Substitutions in a minibinder directed at a putative serine/threonine phosphatase

The target was a putative protein serine/threonine phosphatase from Heliobacteriaceae, possibly one domain of it: MKCPVQSIVRTDVGRVRKTNEDSYLIDCDDGLFVVADGMGGHEAGEVASALAVKAIASYWQEEREKAKGIHELEIACQKANYQIYQESQKNPKLSGMGTTVTALFVSQGSLMIAHVGDSRAYKMSLGKLHQLTLDHSFVEEMVRQGKITKEEAQAHPQRNVITRALGTHAEVKVDLIEEKWAYEDLVLLCTDGLTNLVTEQEIEEVFKIMVQPFQRDVLEKSADRLMELVLERGGHDNVTFLILWHEDQEGWSQ

The starting design was a 65-residue minibinder with three helices: MTLEQKKEQVKEIFEEYKEYLKEAGEDKGERWEKLLVKYFIKEDATEEEKDELFDLERELFKQSQ

A model of the two together, with the target as the first chain:
């Protein structure tokens, strides 16, 4: 029996970029959700992020009859990495392309996450926003070593420098996270186009009074508010985010 | 990232701080650039070299405020 999951997506090229190189996947039936932030010239980033999403979705579909867990999600990301890498080696226009990936699989009250890069997964629980992923970025390493604060990292000139991406090497290290996802919790997956311009406190404020049963129209307005903030503050990059929640149905107790 | 993209990234980081590197001294600037190369291009920086790189980066960041 599948856990019914509802979703809202917002994606926008922003006010500066010419193309949207973010990609996403929403597969509520299989409990699979992905955001990917592509990089590379000549629209190569769009190719990389789309390939990541396609490769992960294809693996999940081919293995539909098998029990799936965190290791299968890791395998999906490794396959995506290799496919992107091979395409970058075959086509000079795609040389150097890569993408972030934050892939989330939901089964039986658990969140399973495979993560590379500086896109993020958050959980909103008991009125507080918790980042589930760790950014693979230059500034995050500095924060973890106590050299700068999280606040300083947000303002740092190198805040957008990532240290790990899918497709840039033949092999990649994928971070694996497993968490409980309570009925009352919201989940947010996003690319850095959101978090570079909207603080975690502001995101928390948008969602903090919401309780089950969540009303789709209210969550849609909240999503619109987050997008408004991004665009009002310059919309410097592509922005993509997904809001996920448990449907108000009898099946949740399973 | 290609080698050329990594080199451009290091160059952009260096250019961000070049005025503050002059105030910090030529020896610090040269050491910091070598550590950036080891971190981003060669990918062979030791934990001690990373620690040193991040200390220098913090100093330059604070000077740029």
């Amino acid at each position: 029996m599948k856990c019914p999951v509802q979703s809202i997506v917002r994606t926008d090229v922003g006010r500066v970029r010419k193309t949207n190189e973010d990609s996403y996947l929403i597969d509520c039936d299989d409990g699979l959700f992905v955001v990917a932030d592509g990089m590379g010239g000549h629209e190569a980033g769009e190719v990389a992020s789309a390939l990541a999403v396609k490769a992960i979705a294809s693996y999940w579909q081919e293995e539909r009859e098998k029990a799936k867990g965190i290791h299968e999600l890791e395998i999906a990301c490794q396959k995506a990495n290799y496919q992107i890498y091979q395409e970058s080696q075959k086509n000079p226009k795609l040389s150097g392309m890569g993408t972030t990936v934050t892939a989330l699989f939901v089964s039986q009250g658990s969140l399973m996450i495979a993560h590379v890069g500086d896109s993020r997964a958050y959980k909103m629980s008991l009125g507080k926003l918790h980042q589930l992923t760790l950014d693979h970025s230059f500034v995050e390493e500095m924060v973890r070593q106590g050299k700068i604060t999280k606040e300083e990292a947000q303002a740092h000139p190198q805040r957008n420098v990532i240290t790990r991406a899918l497709g840039t090497h033949a092999e990649v290290k994928v971070d694996l996270i497993e968490e409980k996802w309570a009925y009352e919790d919201l989940v947010l997956l996003c690319t850095d186009g959101l978090t570079n311009l909207v603080t975690e406190q502001e995101i928390e404020e948008v969602f903090k009074i919401m309780v089950q049963p969540f009303q789709r129209d209210v969550l849609e307005k909240s999503a619109d508010r987050l997008m408004e903030l991004v665009l009002e503050r310059g919309g410097h990059d592509n922005v993509t985010f997904l809001i996920l929640w448990h449907e108000d149905q009898e099946g949740w107790s399973q | 990232m290609t080698l050329e993209q990594k080199k451009e990234q290091v160059k952009e980081i260096f250019e961000e701080y070049k005025e503050y590197l002059k105030e910090a001294g030529e020896d610090k600037g040269e050491r910091w650039e070598k550590l950036l190369v080891k971190y981003f291009i060669k990918e062979d920086a030791t934990e001690e070299e990373k620690d040193e790189l991040f200390d220098l980066e913090r100093e330059l960041f604070k000077q740029s405020q």

The site comprised the target's helical residues F138, E141, M142, Q145 and E152, together with loop residues including K147, H156, P157, Q158, V161 and T163. All structures and outcomes described here were computed, and no affinity was measured. Each mutant was made from the best design so far, the incumbent, and compared with it.

The first mutant, Y39→L, was predicted to worsen binding greatly. Y39, in the binder's second helix, had packed against target F138, E141 and T163 and hydrogen-bonded to E141. The leucine mutant could not be placed reliably on the target, suggesting that hydrophobicity alone did not replace tyrosine's ring and hydroxyl.

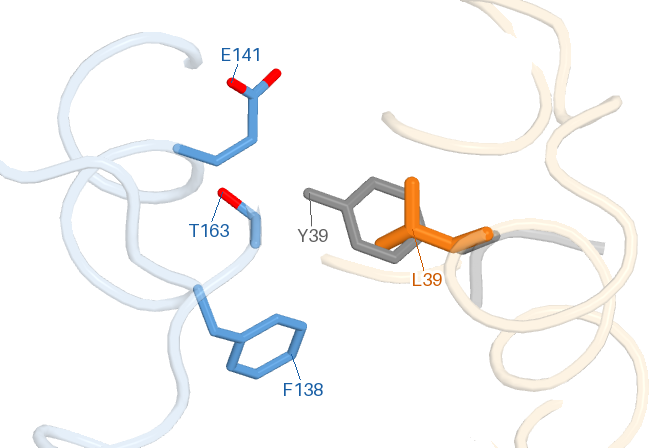
Y39→L beside target F138, E141 and T163, with the old side chain gray, the new one orange and target residues blue. The close-ups each come from a single predicted structure, whose polar contacts are dashed; some don't hold up in repeat predictions, and the text doesn't count them.

In silico, the affinity of Y39→Q also declined steeply, and its placement was again uncertain. Glutamine can form hydrogen bonds but has no ring. Since neither a greasy nor a polar replacement served, the position probably needed a broad aromatic face against target F138.

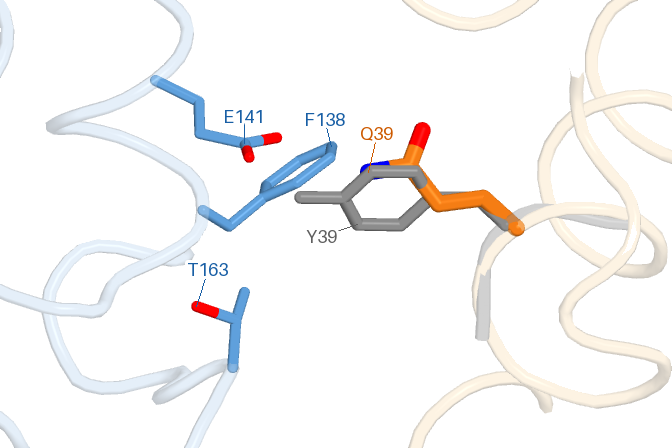
Y39→Q laid onto the earlier pose, with target F138, E141 and T163.

Predicted binding with F14→Y/E57→T/F61→Y worsened. In the binder's third helix, E57 had lain against target F138, M142 and H156, and F61 against E152, H156 and P157, whereas F14 made no lasting contact. No dependable complex emerged, and the loss could not be assigned to one substitution.

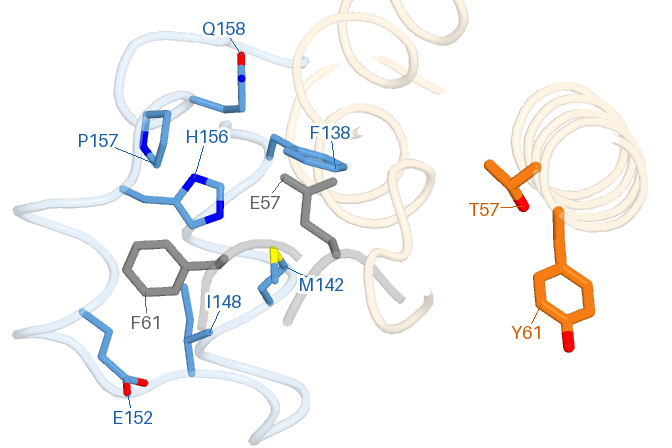
F61→Y and E57→T laid onto the earlier pose, near target F138, M142, H156 and P157.

Introduced into the incumbent, Y17→H/F40→M/E43→T produced a large loss in computed binding. Binder Y17 had rested on target P157 and F40 on F138 and V161, while E43 only grazed H169. The new contacts were unresolved, but shrinking one ring and removing another may have weakened the packing.

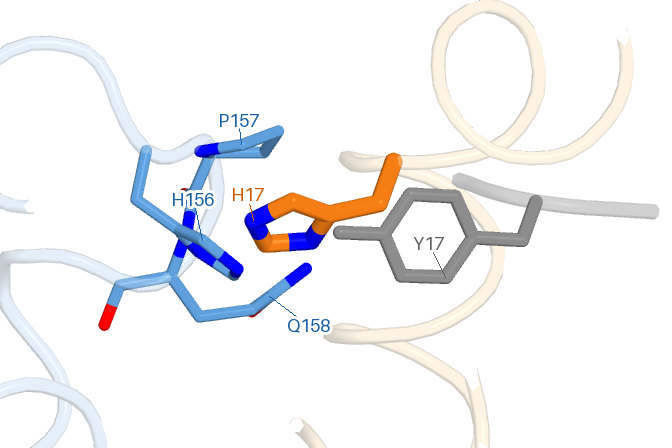
Y17→H laid onto the earlier pose, with target H156, P157 and Q158.

The F40→L/D51→M/D55→E mutant was modelled as a worse binder than the incumbent, with no settled orientation. Binder D51 and D55, in the third helix, had both formed salt bridges with target K147. Removing one charge, extending the other and losing the F40 ring could each have contributed.

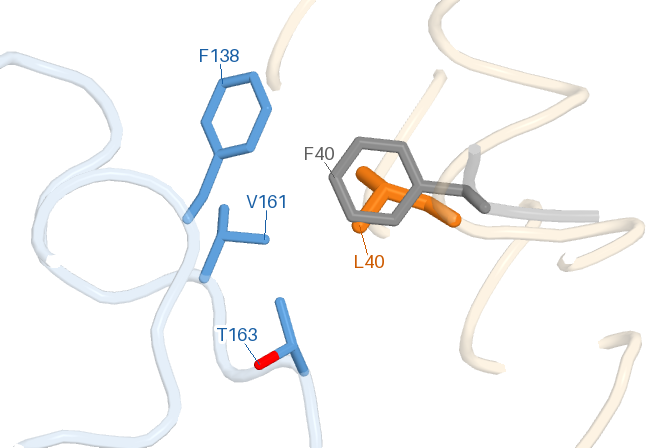
F40→L beside target F138, V161 and T163.

Taken alone, F14→Y was expected to leave binding about the same. Neither ring at this first-helix position touched the target consistently, although binder E57 gained a hydrogen bond to target H156. The earlier loss with F14→Y/E57→T/F61→Y therefore probably involved the third-helix substitutions.

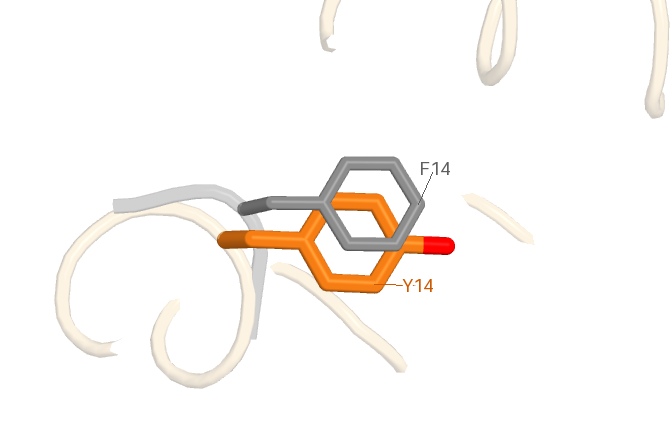
F14→Y, with no target residue close enough to be drawn.

The computed affinity of A24→K/E57→F/F61→W fell far below the incumbent's. Binder A24 had no regular contact, but positions 57 and 61, a helical turn apart, both met target H156. Enlarging both may have crowded that surface, though the model was too uncertain to show it.

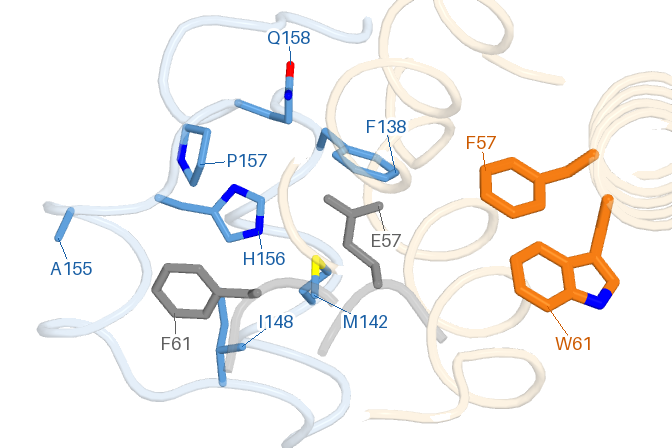
F61→W and E57→F laid onto the earlier pose, near target F138, M142, H156 and P157.

Binding with Q5→E/E57→M/R58→E was predicted to worsen. Binder Q5 had brushed target S95 and G96, and R58 had packed against K147. Methionine might have suited the nonpolar F138 and M142 beside position 57, but without a trustworthy complex its effect could not be separated from the charge changes.

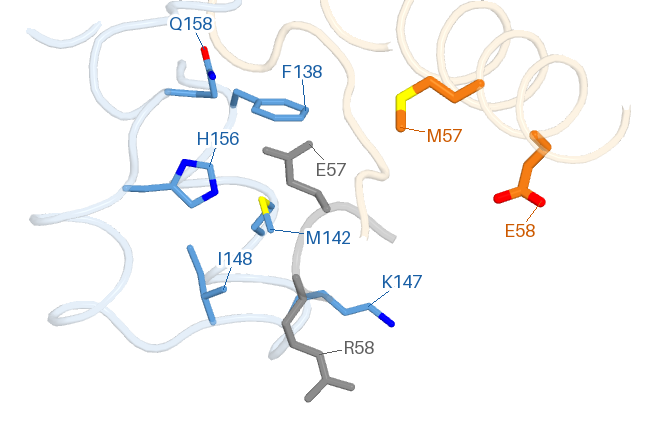
E57→M and R58→E laid onto the earlier pose, near target F138, M142, K147 and H156.

Y39→S/D55→T/F61→D produced a large predicted loss and left the binding geometry undefined. It stripped the binder of two interface rings and a charged partner for target K147. The aspartate at position 61 might also have been repelled by target E152.

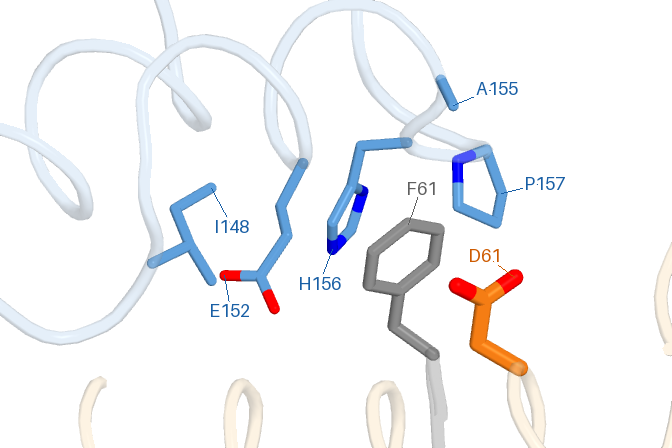
F61→D beside target I148, E152, A155, H156 and P157.

M1→S/I13→Y/Y17→M was computed to bind less well than the incumbent. Binder M1 had just reached target G96 and T168, while I13 and Y17 had packed on Q158 and P157 respectively. Moving aromatic bulk along the first helix may have spoiled its fit to that loop, but no reliable structure confirmed this.

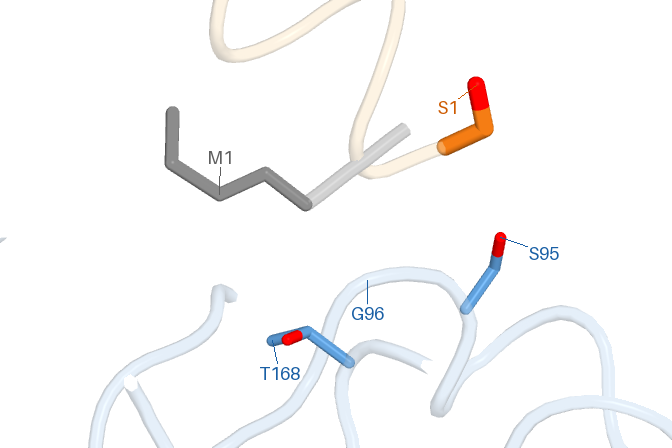
M1→S laid onto the earlier pose, with target S95, G96 and T168.

Q5→E/D51→E/D55→E was expected to weaken binding greatly, and the mutant could not be positioned with confidence. Both binder partners of target K147 kept their charge but grew by a methylene group. The salt bridges may have depended on aspartate's shorter reach, although Q5→E, present in an earlier loss, could also have mattered.

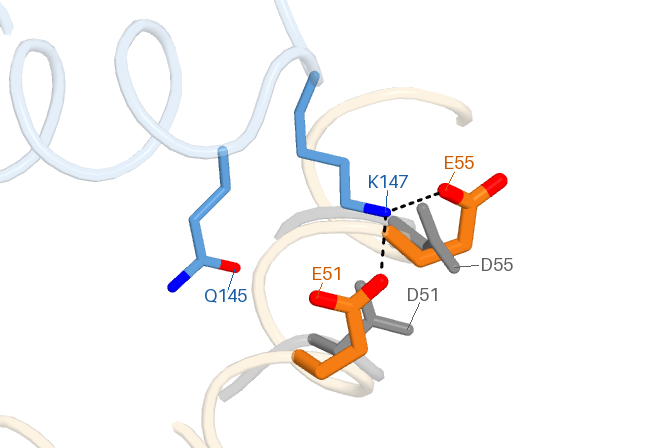
D51→E and D55→E beside target Q145 and K147.

In silico, the affinity of F61→L declined, with no well-defined complex. This single substitution kept the binder position hydrophobic but removed its ring. A flat aromatic face probably suited target H156 and P157 better than a branched side chain did.

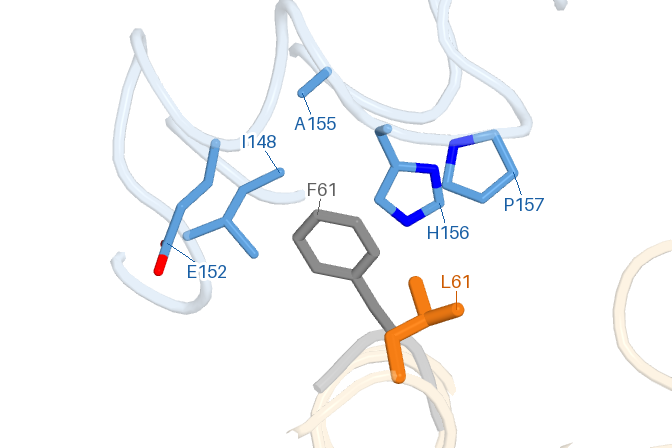
F61→L beside target I148, E152, A155, H156 and P157.

Predicted binding with E23→K/A24→L/E57→T improved, and this mutant became the incumbent. Binder positions 23 and 24 remained without steady contacts, while T57 kept the packing on target F138 and M142 but no longer met H156. Elsewhere, binder Y17 and E43 gained hydrogen bonds to target Q158 and H169 respectively, and Y39 stopped packing on E141. A small, uncharged residue may have suited the nonpolar patch better than glutamate, but the three substitutions shared the credit.

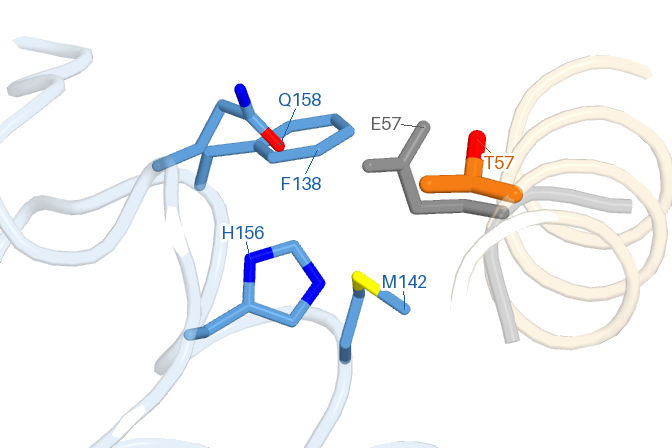
E57→T beside target F138, M142, H156 and Q158.

Introduced into this new incumbent, R58→S produced a gain in computed binding and was carried forward. Like the arginine it replaced, serine packed on target K147 and hydrogen-bonded to its backbone, and binder Y17 now also packed on Q158. The gain plausibly came from keeping these contacts without a long, positive side chain beside the lysine.

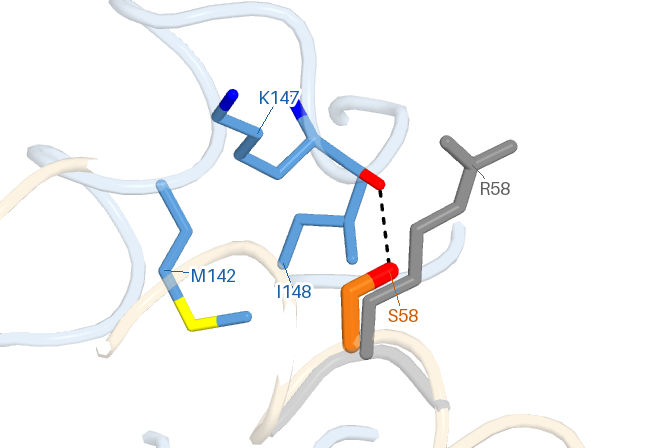
R58→S beside target M142, K147 and I148.

The W32→F mutant was modelled as a better binder than the incumbent and replaced it. Neither residue at this second-helix position made a persistent contact with the target, so the interface did not explain the gain. An effect on the binder's own packing was possible.

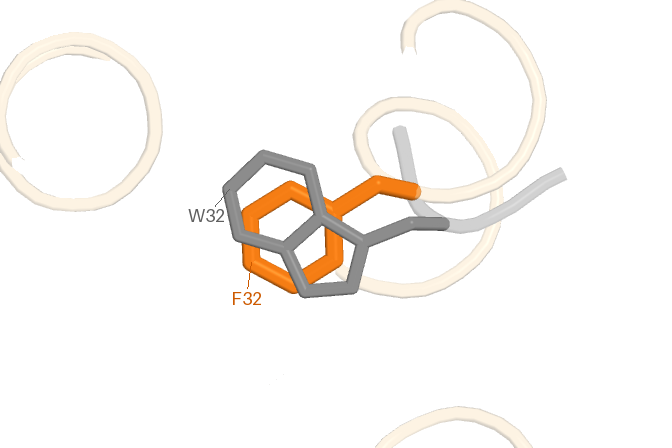
W32→F, with no target residue close enough to be drawn.

D51→T/D55→R/F61→Y was expected to worsen binding. Binder Y61 retained phenylalanine's contacts, but the salt bridges to target K147 disappeared, T51 and R55 only skimmed that residue, and F54 ceased to pack on it. Replacing the lysine's acidic partners with a neutral and a positive residue was the likeliest cause, though tyrosine was not excluded.

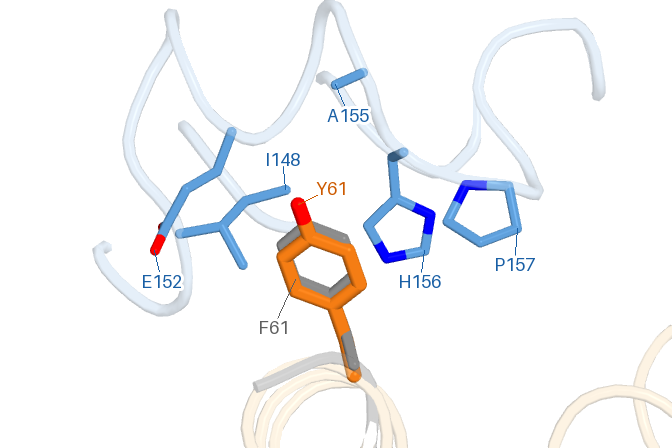
F61→Y beside target I148, E152, A155, H156 and P157.

The computed affinity of F54→N declined sharply. F54, in the binder's third helix, had packed against target F138, E141, M142, Q145 and K147, whereas asparagine reached only M142 and Q145. The hydrogen bond to the K147 backbone was lost from binder S58 and gained by K62. The small polar amide apparently could not fill the space the ring had occupied.

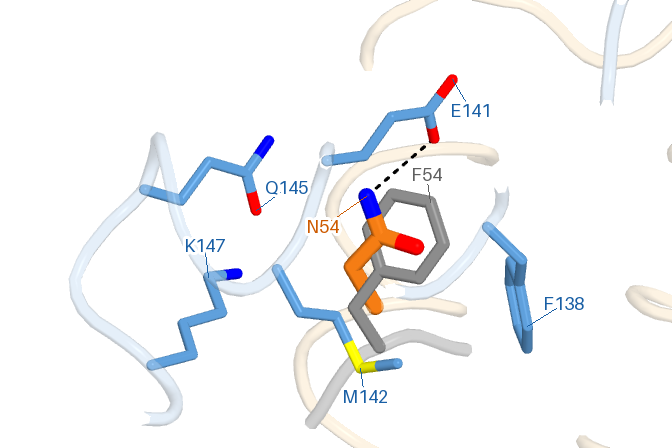
F54→N beside target F138, E141, M142, Q145 and K147.

Binding with F14→Y/E16→T/K62→Q was predicted to improve, and all three substitutions were kept. Binder T16 preserved the packing on target P157 and added a hydrogen bond to Q158. Q62 hydrogen-bonded to target E152, which lysine had scarcely reached. As Y14 again made no steady contact and had earlier been neutral, the new hydrogen bonds were the probable explanation, though neither was tested alone.

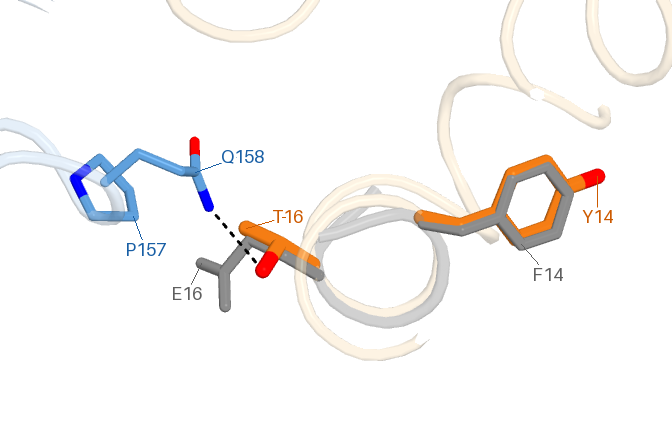
E16→T and F14→Y, with target P157 and Q158.

This mutant was the best design overall, with a confidently modelled interface and far better predicted binding than the start. It carried F14→Y/E16→T/E23→K/A24→L/W32→F/E57→T/R58→S/K62→Q: MTLEQKKEQVKEIYETYKEYLKKLGEDKGERFEKLLVKYFIKEDATEEEKDELFDLTSELFQQSQ

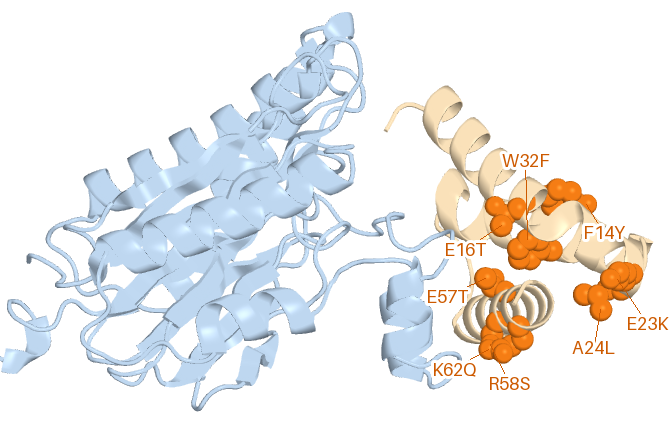
The final complex, with the target pale blue, the binder pale orange and side chains that differ from the start shown as orange spheres.

The predictions favored an aromatic center, with binder Y39 and F54 against the surface around target F138, and F61 against H156 and P157. Single substitutions that removed these rings all lowered predicted binding, especially at positions 39 and 54. Binder F40 and L53 also packed on F138, but F40 was changed only in combination and L53 not at all. The best designs kept binder D51 and D55 opposite target K147, and every combination that neutralized, reversed or lengthened them fared worse.

Around this center, the predictions favored modest, uncharged polar side chains on the binder: serine at 58 against the target's K147 backbone and, on evidence from combined substitutions, threonine at 57 against F138 and M142, threonine at 16 beside Y17 for Q158, and glutamine at 62 for E152. They argued against giving up the interface rings, disturbing the aspartate pair and, more tentatively, enlarging positions 57 and 61 together.